Client: How does an antibody hold a surface where exposed hydrophobic side chains sit among charged ones? My target is the DNA-directed RNA polymerase subunit Rpo5 from the DPANN group.

Target: MEVLIKLLEHDLIPKHEILTPEGAEAVLKKYGVTRELMPQIKEKDPAIEEMKAKPGDIIKITRNNPVTGKSYYYRVVIEG

Starting Fv: VH: QITLKESGPTLVKPTQTLTLTCTVSGFSLTKYLVHWIRQPPGKALEWLGVIYYSGATDYNAAFMSRLTITKDNSKNQVVLTMNNMDPVDTATYYCARGVIKHRIFDYWGQGTLVTVSS VL: DIQMTQSPSSLSASVGDRVTITCKASQDIRNMLAWYQQKPGKAPKLLIYDASTRFTGVPDRFSGSGYGTDFTFTISSLQPEDIATYFCQQGYDETLTFGQGTKLEIK

This is the structural model for those sequences.
């Protein structure tokens, strides 16, 4: 039961958080991209709607894998 | 015309390091990403990693301890290095052009089969 | 990682038939789903991205639909040159993952 529950948690919705302006600029610089080139997420997406993100914000997405550890990826908020 | 071509050894012994070169034409490595993907015989494709415009990289966590991707923009080359090869790493290795926004592979190389065997 | 499961794993159809292949994601991937065609001994070719957008030069007999976890790829009228393996790929997660493929043959 516990092992199955942990495997199912592996498949759960990952954590979303709004980066600070400084964190956002560090991500853009790291990859050498502008916001327009980033993968997108709509501001009314269920994953971030309650966070009150604004267009242009960068969302850090953290996935916990109980075997391989944490992974991170990023999206830019767009209208909609 | 957009092309990508993989080159390097086709036979590698266990524990050796694989080095593959992707030579690109028809686009600039300062404007597009290049990914490495492999396909073991009879199995699904596996994404290995990507190198961005800046030279920053992201790797599949399953491979990241053994994997290095580098590039030379002026030579139009992207290089995959994979340490400690094992027979399970036998696969066709592809480089592919990526577009970061859609996270897709719009043009692929022909692939090169790498066999890991004694 | 997000698991991508295709159905069926192989398929035989006649020229002119409508062919449907499905792809199911283990988690919601929004519309970030692509379809590729790979002929034996050839490089994969991108057909569809963002679930339903045809890539440049792709004939309109190829189409895609879906959102969330369930996606469909359709060939409206099968042509002899469409013999290939077709596979889906999700672009939502940090680790990009692929379906196992569907081998399409002509009866």
């Amino acid at each position: 039961m516990e092992v199955l529950i942990k495997l199912l948690e592996h498949d759960l919705i990952p954590k979303h958080e709004i980066l600070t302006p400084e964190g956002a600029e560090a991500v853009l610089k790291k990859y050498g991209v502008t916001r327009e080139l980033m993968p997108q997420i709509k501001e009314k997406d269920p994953a971030i709607e309650e966070m009150k993100a604004k267009p242009g914000d960068i969302i850090k997405i953290t996935r916990n894998n109980p075997v391989t550890g944490k992974s991170y990826y990023y999206r830019v908020v767009i209208e909609g | 015309q957009i092309t990508l071509k993989e080159s390097g050894p086709t036979l590698v012994k266990p524990t050796q390091t694989l080095t593959l070169t992707c030579t690109v034409s028809g686009f600039s490595l300062t404007k597009y990403l290049v990914h490495w993907i492999r396909q073991p015989p009879g199995k699904a494709l596996e994404w290995l990693g990507v190198i961005y415009y800046s030279g920053a990289t992201d790797y599949n966590a399953a491979f990241m301890s053994r994997l290095t991707i580098t590039k030379d923009n002026s030579k139009n080359q992207v290089v995959l290095t994979m340490n400690n090869m094992d027979p399970v790493d036998t696969a066709t290795y592809y480089c592919a052009r990526g577009v970061i926004k859609h996270r897709i592979f719009d043009y692929w190389g022909q692939g090169t089969l790498v066999t890991v065997s004694s | 990682d997000i698991q991508m499961t295709q159905s069926p794993s192989s398929l035989s159809a006649s020229v002119g038939d409508r062919v449907t292949i499905t792809c199911k994601a283990s988690q919601d991937i929004r519309n970030m789903l692509a379809w590729y065609q790979q002929k034996p001994g050839k490089a994969p070719k991108l057909l569809i991205y963002d679930a339903s957008t045809r890539f440049t030069g792709v004939p309109d007999r190829f189409s895609g639909s879906g959102y969330g976890t369930d996606f469909t790829f359709t060939i409206s009228s099968l042509q002899p040159e469409d013999i290939a393996t077709y596979f889906c790929q999700q672009g939502y997660d940090e680790t990009l993952t692929f379906g196992q493929g569907t081998k399409l043959e002509i009866k």

Consultant: It has to cover nonpolar groups while compensating any charge it strips of water. Every structure and outcome here is computed, and none comes from measurement. Numbering is sequential along each chain; binder residues carry VH or VL, and all others are the target's.

Client: VH Tyr53 rests on target Gly32 and Val33, VH Ser54 hydrogen-bonds to the Lys30 backbone, and VL Arg30 forms a salt bridge with Asp45. With VH Tyr53Ile, VH Ser54Asp and VL Arg30Lys, would the binder lose grip?

Consultant: Yes, its predicted grip loosens greatly, so the start remains the running best. No reliable pose emerges, and no single substitution can be blamed.

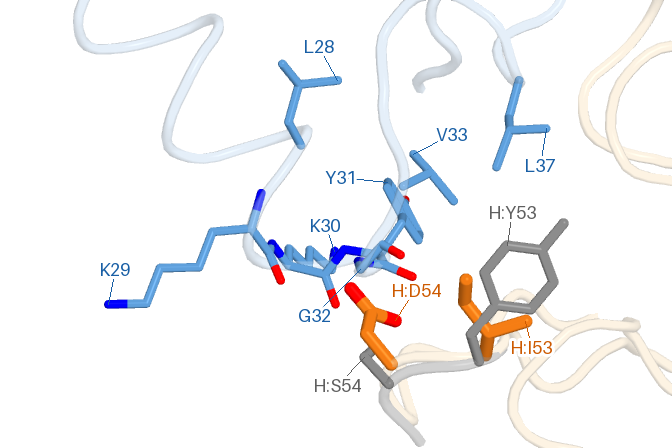
VH Tyr53Ile and VH Ser54Asp are overlaid on the earlier pose, old side chains gray and new orange, with target Lys30, Tyr31 and Val33 in blue. Only one of the repeated predictions is pictured each time, with dashes for its possible hydrogen bonds; only those that persist from model to model count as bonds in the text.

Client: Consider VH Tyr53Phe, VH Arg103Lys and VL Tyr92Arg, whose original residues touch Val33, Pro39 and Arg75, respectively. Tell me plainly whether they help or harm.

Consultant: They harm predicted binding severely, and the binder's placement is uncertain. An arginine facing Arg75 could be repelled, but that change isn't isolated.

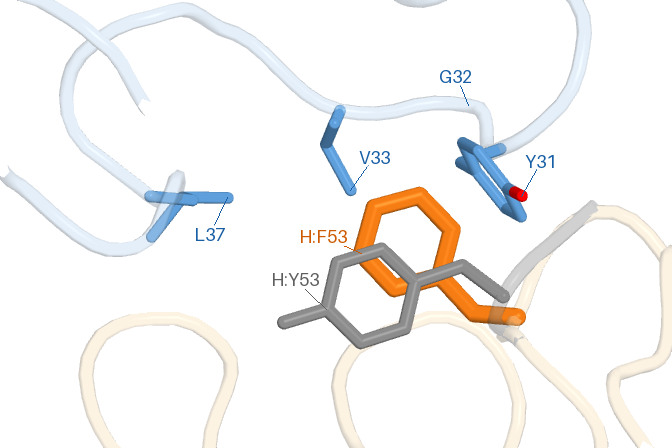
VH Tyr53Phe is overlaid on the earlier pose beside target Gly32 and Val33.

Client: VH Asp58 hydrogen-bonds to Tyr31, VH Ile100 touches Leu37, VL Asp93 bonds with Arg63 and Tyr73, and VL Glu94 with Ser71. Do VH Asp58Gly, VH Ile100Val, VL Asp93Leu and VL Glu94Trp compromise binding?

Consultant: Yes, modelled binding is badly compromised. There is no dependable structure, though giving up several polar interactions together is a plausible cause.

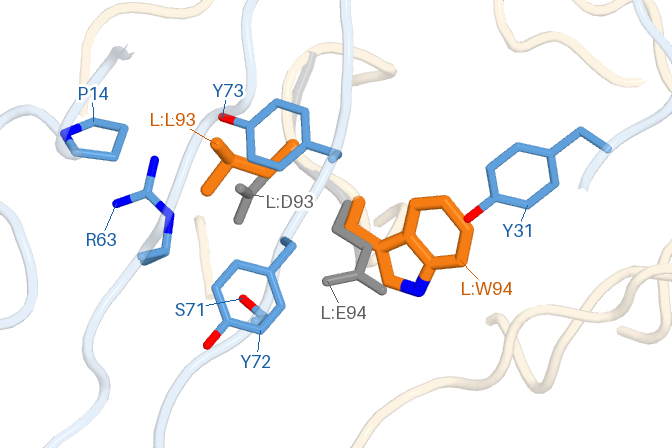
VL Glu94Trp and VL Asp93Leu are overlaid on the earlier pose near target Arg63, Ser71 and Tyr73.

Client: Is VL Arg30Tyr alone, replacing the partner of Asp45, expected to enhance or reduce affinity?

Consultant: It is expected to reduce it. The new contacts are uncertain, but a neutral tyrosine cannot form the salt bridge, which probably matters.

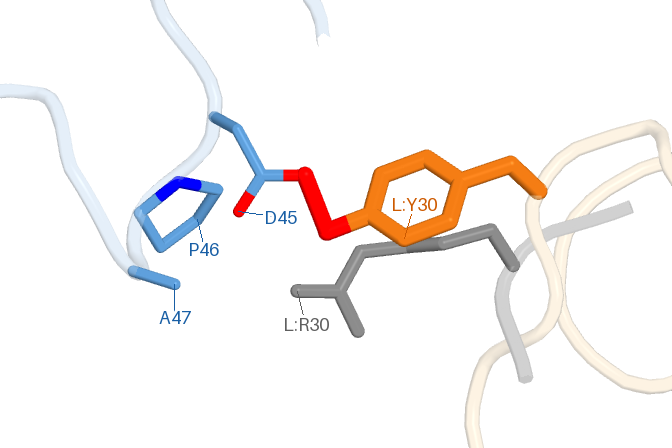
VL Arg30Tyr is shown with target Asp45, Pro46 and Ala47.

Client: VH Tyr53Pro and VH Ser54Gly alter the residues lying along Lys30 to Val33. Would that design lose grip?

Consultant: No, its predicted grip tightens, and it becomes the running best. VH Pro53 keeps the Val33 contact, and VH Gly54 makes a backbone-to-backbone hydrogen bond with Tyr31. Elsewhere, VH Met64 reaches Thr68 and VH Ile100 reaches Pro39. Rigid proline beside flexible glycine may let the loop turn closer to the target.

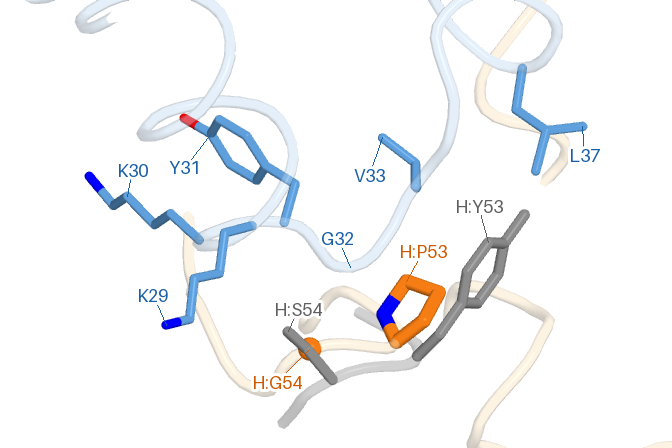
VH Tyr53Pro and VH Ser54Gly appear beside target Tyr31, Gly32 and Val33.

Client: VH Gly54 now bonds to Tyr31, and VH Ile100 lies against Val33, Leu37 and Pro39. Do VH Gly54Tyr and VH Ile100Met help or harm?

Consultant: They do great harm to predicted binding, leaving no trustworthy pose. The turn may need glycine's backbone freedom, though the methionine could contribute.

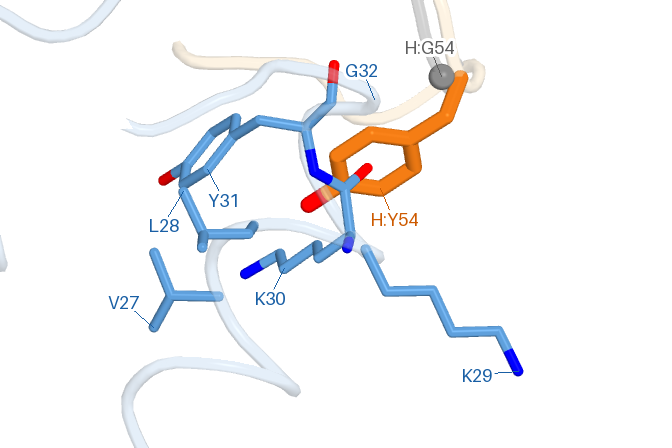
VH Gly54Tyr is overlaid on the earlier pose near target Lys30 and Tyr31.

Client: Take VH Ile100Phe at that hydrophobic patch, with VL Gln27Trp, VL Met32Asp and VL Tyr92Asp. The glutamine grazes Arg63, the methionine grazes Arg75, and the tyrosine holds Arg75 by packing and a backbone hydrogen bond. Is binding compromised?

Consultant: It isn't; predicted binding strengthens, and all four enter the running best. VH Phe100 covers Tyr31, Val33, Met38 and Pro39, while VL Trp27 meets Asp11 and Arg63. VL Asp32 bonds to Tyr73 and pairs with Arg75, and VL Asp92 pairs with Arg63 and Arg75. Broader packing and complementary charge could both help, but the credit can't be divided.

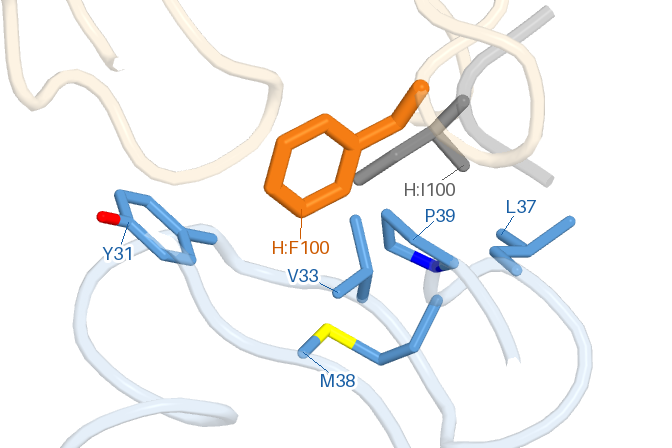
VH Ile100Phe is shown among target Tyr31, Val33, Met38 and Pro39.

Client: With VH Phe100 on that patch, VL Arg30 paired with Asp45 and VL Glu94 against Ser71, should VH Phe100Met, VL Arg30His and VL Glu94Trp enhance or reduce affinity?

Consultant: A reduction is expected. Methionine touches the same patch and tryptophan spans Ser71 to Tyr73, but histidine only brushes Asp45. The lost salt bridge is one likely contributor.

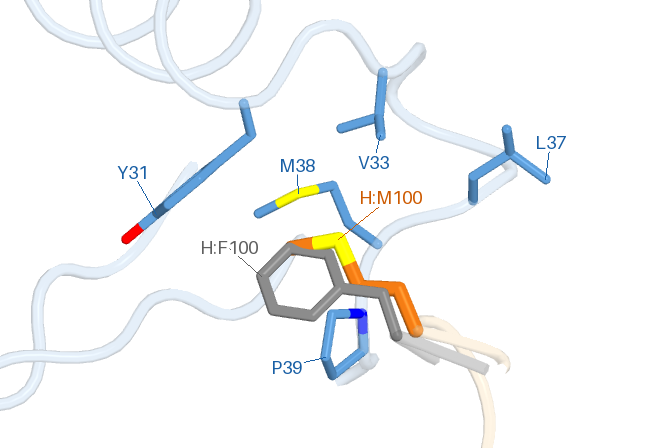
VH Phe100Met appears with target Tyr31, Val33, Met38 and Pro39.

Client: VL Asp92Tyr restores tyrosine in place of the acid that pairs with Arg63 and Arg75. Would the binder lose grip?

Consultant: No, its modelled grip tightens, making this the running best. Those salt bridges go, while the VL Tyr92 backbone bonds to Tyr73 and Arg75. VH Ala56 regains Tyr31 and VL Glu94 regains Tyr73. Perhaps, with other acids close by, this aspartate costs more to desolvate than it repays.

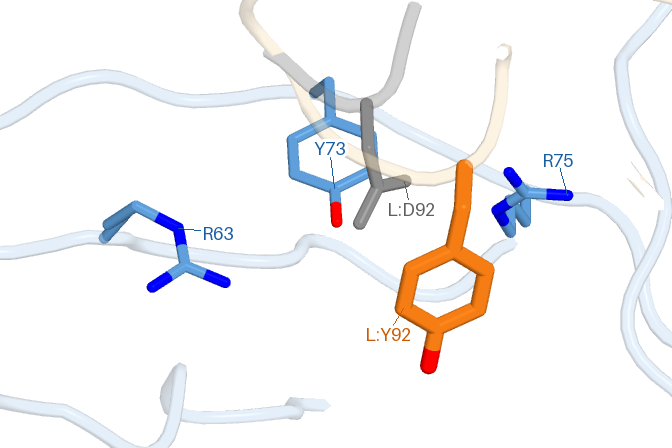
VL Asp92Tyr is shown with target Arg63, Tyr73 and Arg75.

Client: VL Gly91, like VL Tyr92, bonds to Arg75 through its backbone. Tell me plainly whether VL Gly91Tyr with VL Tyr92Phe helps or harms.

Consultant: It harms computed binding greatly. Both positions lose their backbone bonds, leaving VL Tyr91 skimming Tyr73 and VL Phe92 leaning on Arg75. Bulk in place of glycine may displace the loop, although neither change is isolated.

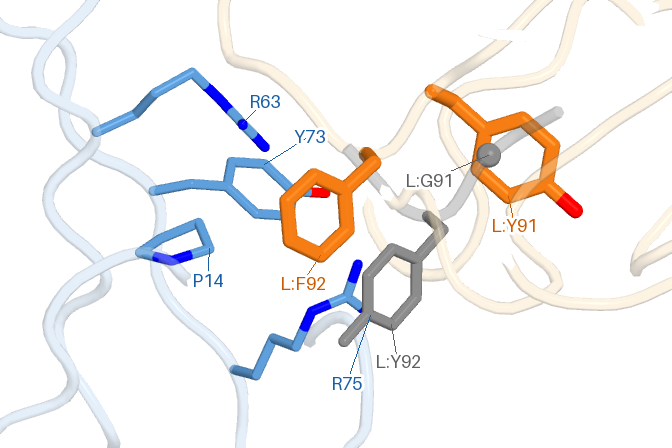
VL Gly91Tyr and VL Tyr92Phe appear near target Tyr73 and Arg75.

Client: VH Tyr52 rests on Tyr31, VH Lys101 shares a backbone hydrogen bond with Leu37, VL Trp27 grazes Leu12, and VL Tyr92 bonds to Tyr73 and Arg75. Do VH Tyr52Arg, VH Lys101His, VL Trp27Tyr and VL Tyr92Val compromise binding?

Consultant: Yes, severely, by prediction. With the pose unresolved, contacts cannot say why.

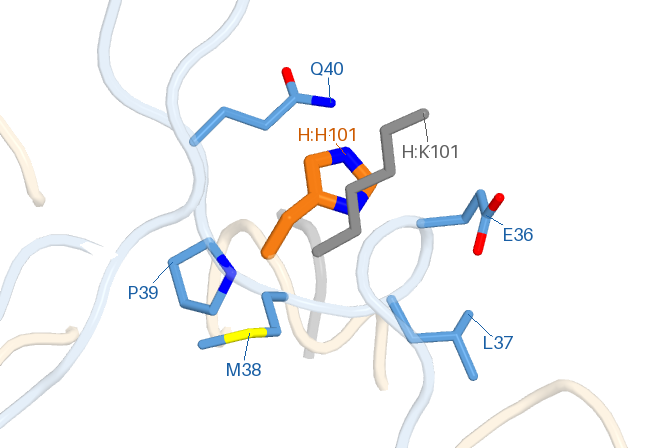
VH Lys101His is shown beside target Glu36, Leu37 and Met38.

Client: Is VH Lys101Glu alone, at that backbone contact with Leu37, expected to be affinity-enhancing or affinity-reducing?

Consultant: It is expected to be strongly reducing. The backbone bond survives and the glutamate even packs against Leu37, so the contacts don't explain it. Repulsion from nearby Glu36 is one possibility.

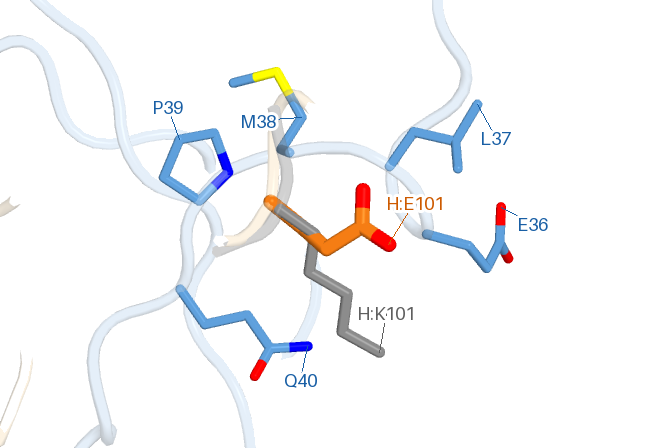
VH Lys101Glu appears with target Glu36, Leu37 and Gln40.

Client: If VL Arg30Asn replaced the arginine paired with Asp45, would the grip loosen?

Consultant: Yes, the predicted grip loosens. Asparagine still hydrogen-bonds to Asp45, which suggests that a neutral bond is a poor replacement for the charge pair.

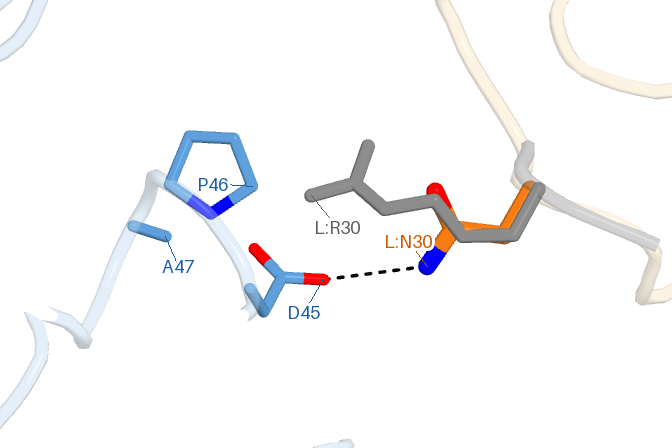
VL Arg30Asn is shown near target Asp45 and Pro46.

Client: VH Tyr32 has no lasting target contact, VL Trp27 brushes Leu12, and VL Glu94 bonds to Ser71 and touches Tyr73. Do VH Tyr32Asn, VL Trp27Gln and VL Glu94Leu help or harm?

Consultant: They help predicted binding, and all join the running best. VH Asn32 still makes no steady contact, VL Gln27 lightly meets Leu12 and Arg63, and VL Leu94 lies on Tyr73 without the Ser71 bond. Leucine may suit that ring better than a charged group does, but the gain belongs to the set.

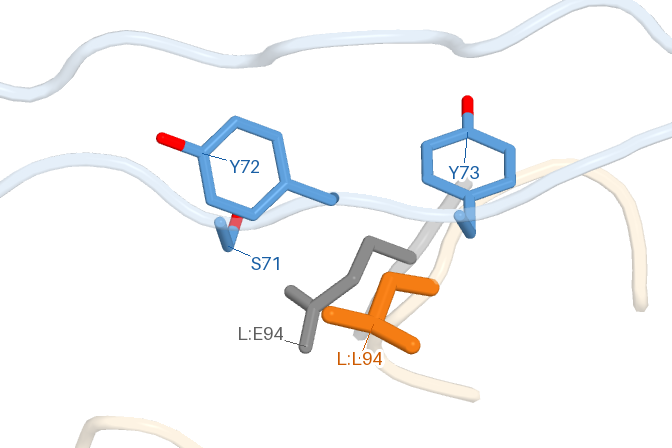
VL Glu94Leu appears beside target Ser71, Tyr72 and Tyr73.

Client: VH Tyr52 touches Tyr31, VH Phe100 covers the hydrophobic patch, VL Tyr92 bonds to Arg75, and VL Asp93 pairs with Arg63. Tell me if VH Tyr52Thr, VH Phe100Trp, VL Tyr92Asn and VL Asp93Lys compromise binding.

Consultant: Yes, modelled binding falls sharply, without a credible pose. Lysine may repel Arg63, and tryptophan may be too large for the patch, but both are inferences.

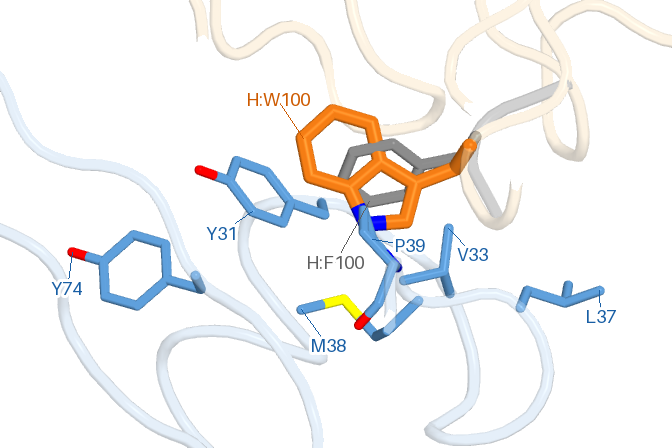
VH Phe100Trp is overlaid on the earlier pose among target Tyr31, Val33, Met38 and Pro39.

Client: Which design comes out best overall?

Consultant: The one carrying VH Tyr32Asn, VH Tyr53Pro, VH Ser54Gly, VH Ile100Phe, VL Met32Asp and VL Glu94Leu. It is predicted to bind far better than the start, with a confidently modelled interface.

Its sequence: VH: QITLKESGPTLVKPTQTLTLTCTVSGFSLTKNLVHWIRQPPGKALEWLGVIYPGGATDYNAAFMSRLTITKDNSKNQVVLTMNNMDPVDTATYYCARGVFKHRIFDYWGQGTLVTVSS VL: DIQMTQSPSSLSASVGDRVTITCKASQDIRNDLAWYQQKPGKAPKLLIYDASTRFTGVPDRFSGSGYGTDFTFTISSLQPEDIATYFCQQGYDLTLTFGQGTKLEIK

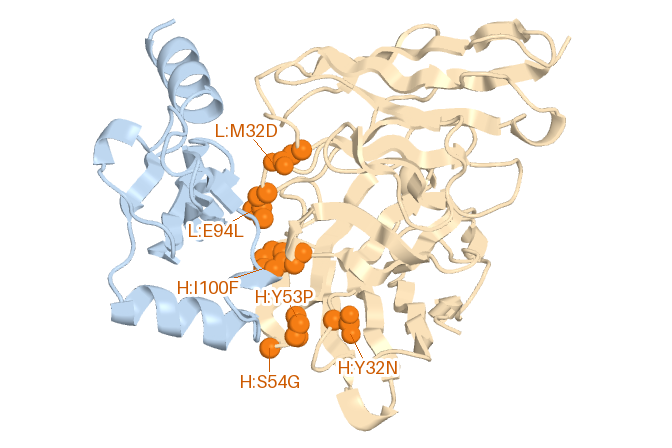
The whole complex shows the target in pale blue and the binder in pale orange, with side chains that differ from the start as orange spheres.

Client: So what does this target want from a binder?

Consultant: On VH, the predictions favor aromatic packing, with VH Phe100 over Tyr31, Val33, Met38 and Pro39, and VH Tyr52 against Tyr31. They also favor VH Pro53 with VH Gly54, whose backbone bonds to Tyr31, and VH Lys101 beside Leu37.

On VL, they favor specific charge pairs: VL Arg30 with Asp45, VL Asp32 with Arg75, and VL Asp93 with Arg63. VL Gly91 and VL Tyr92 offer their backbones to Arg75, and nonpolar VL Leu94 covers Tyr73. Only the preferences at VL 30, VL 92 and VH 101 rest on single substitutions.

The predictions argue against neutral replacements for VL Arg30 and, less certainly, against bulk at VH Gly54 or VL Gly91. They also disfavor an acid at VH 101 or at VL 92, even though the latter adds salt bridges.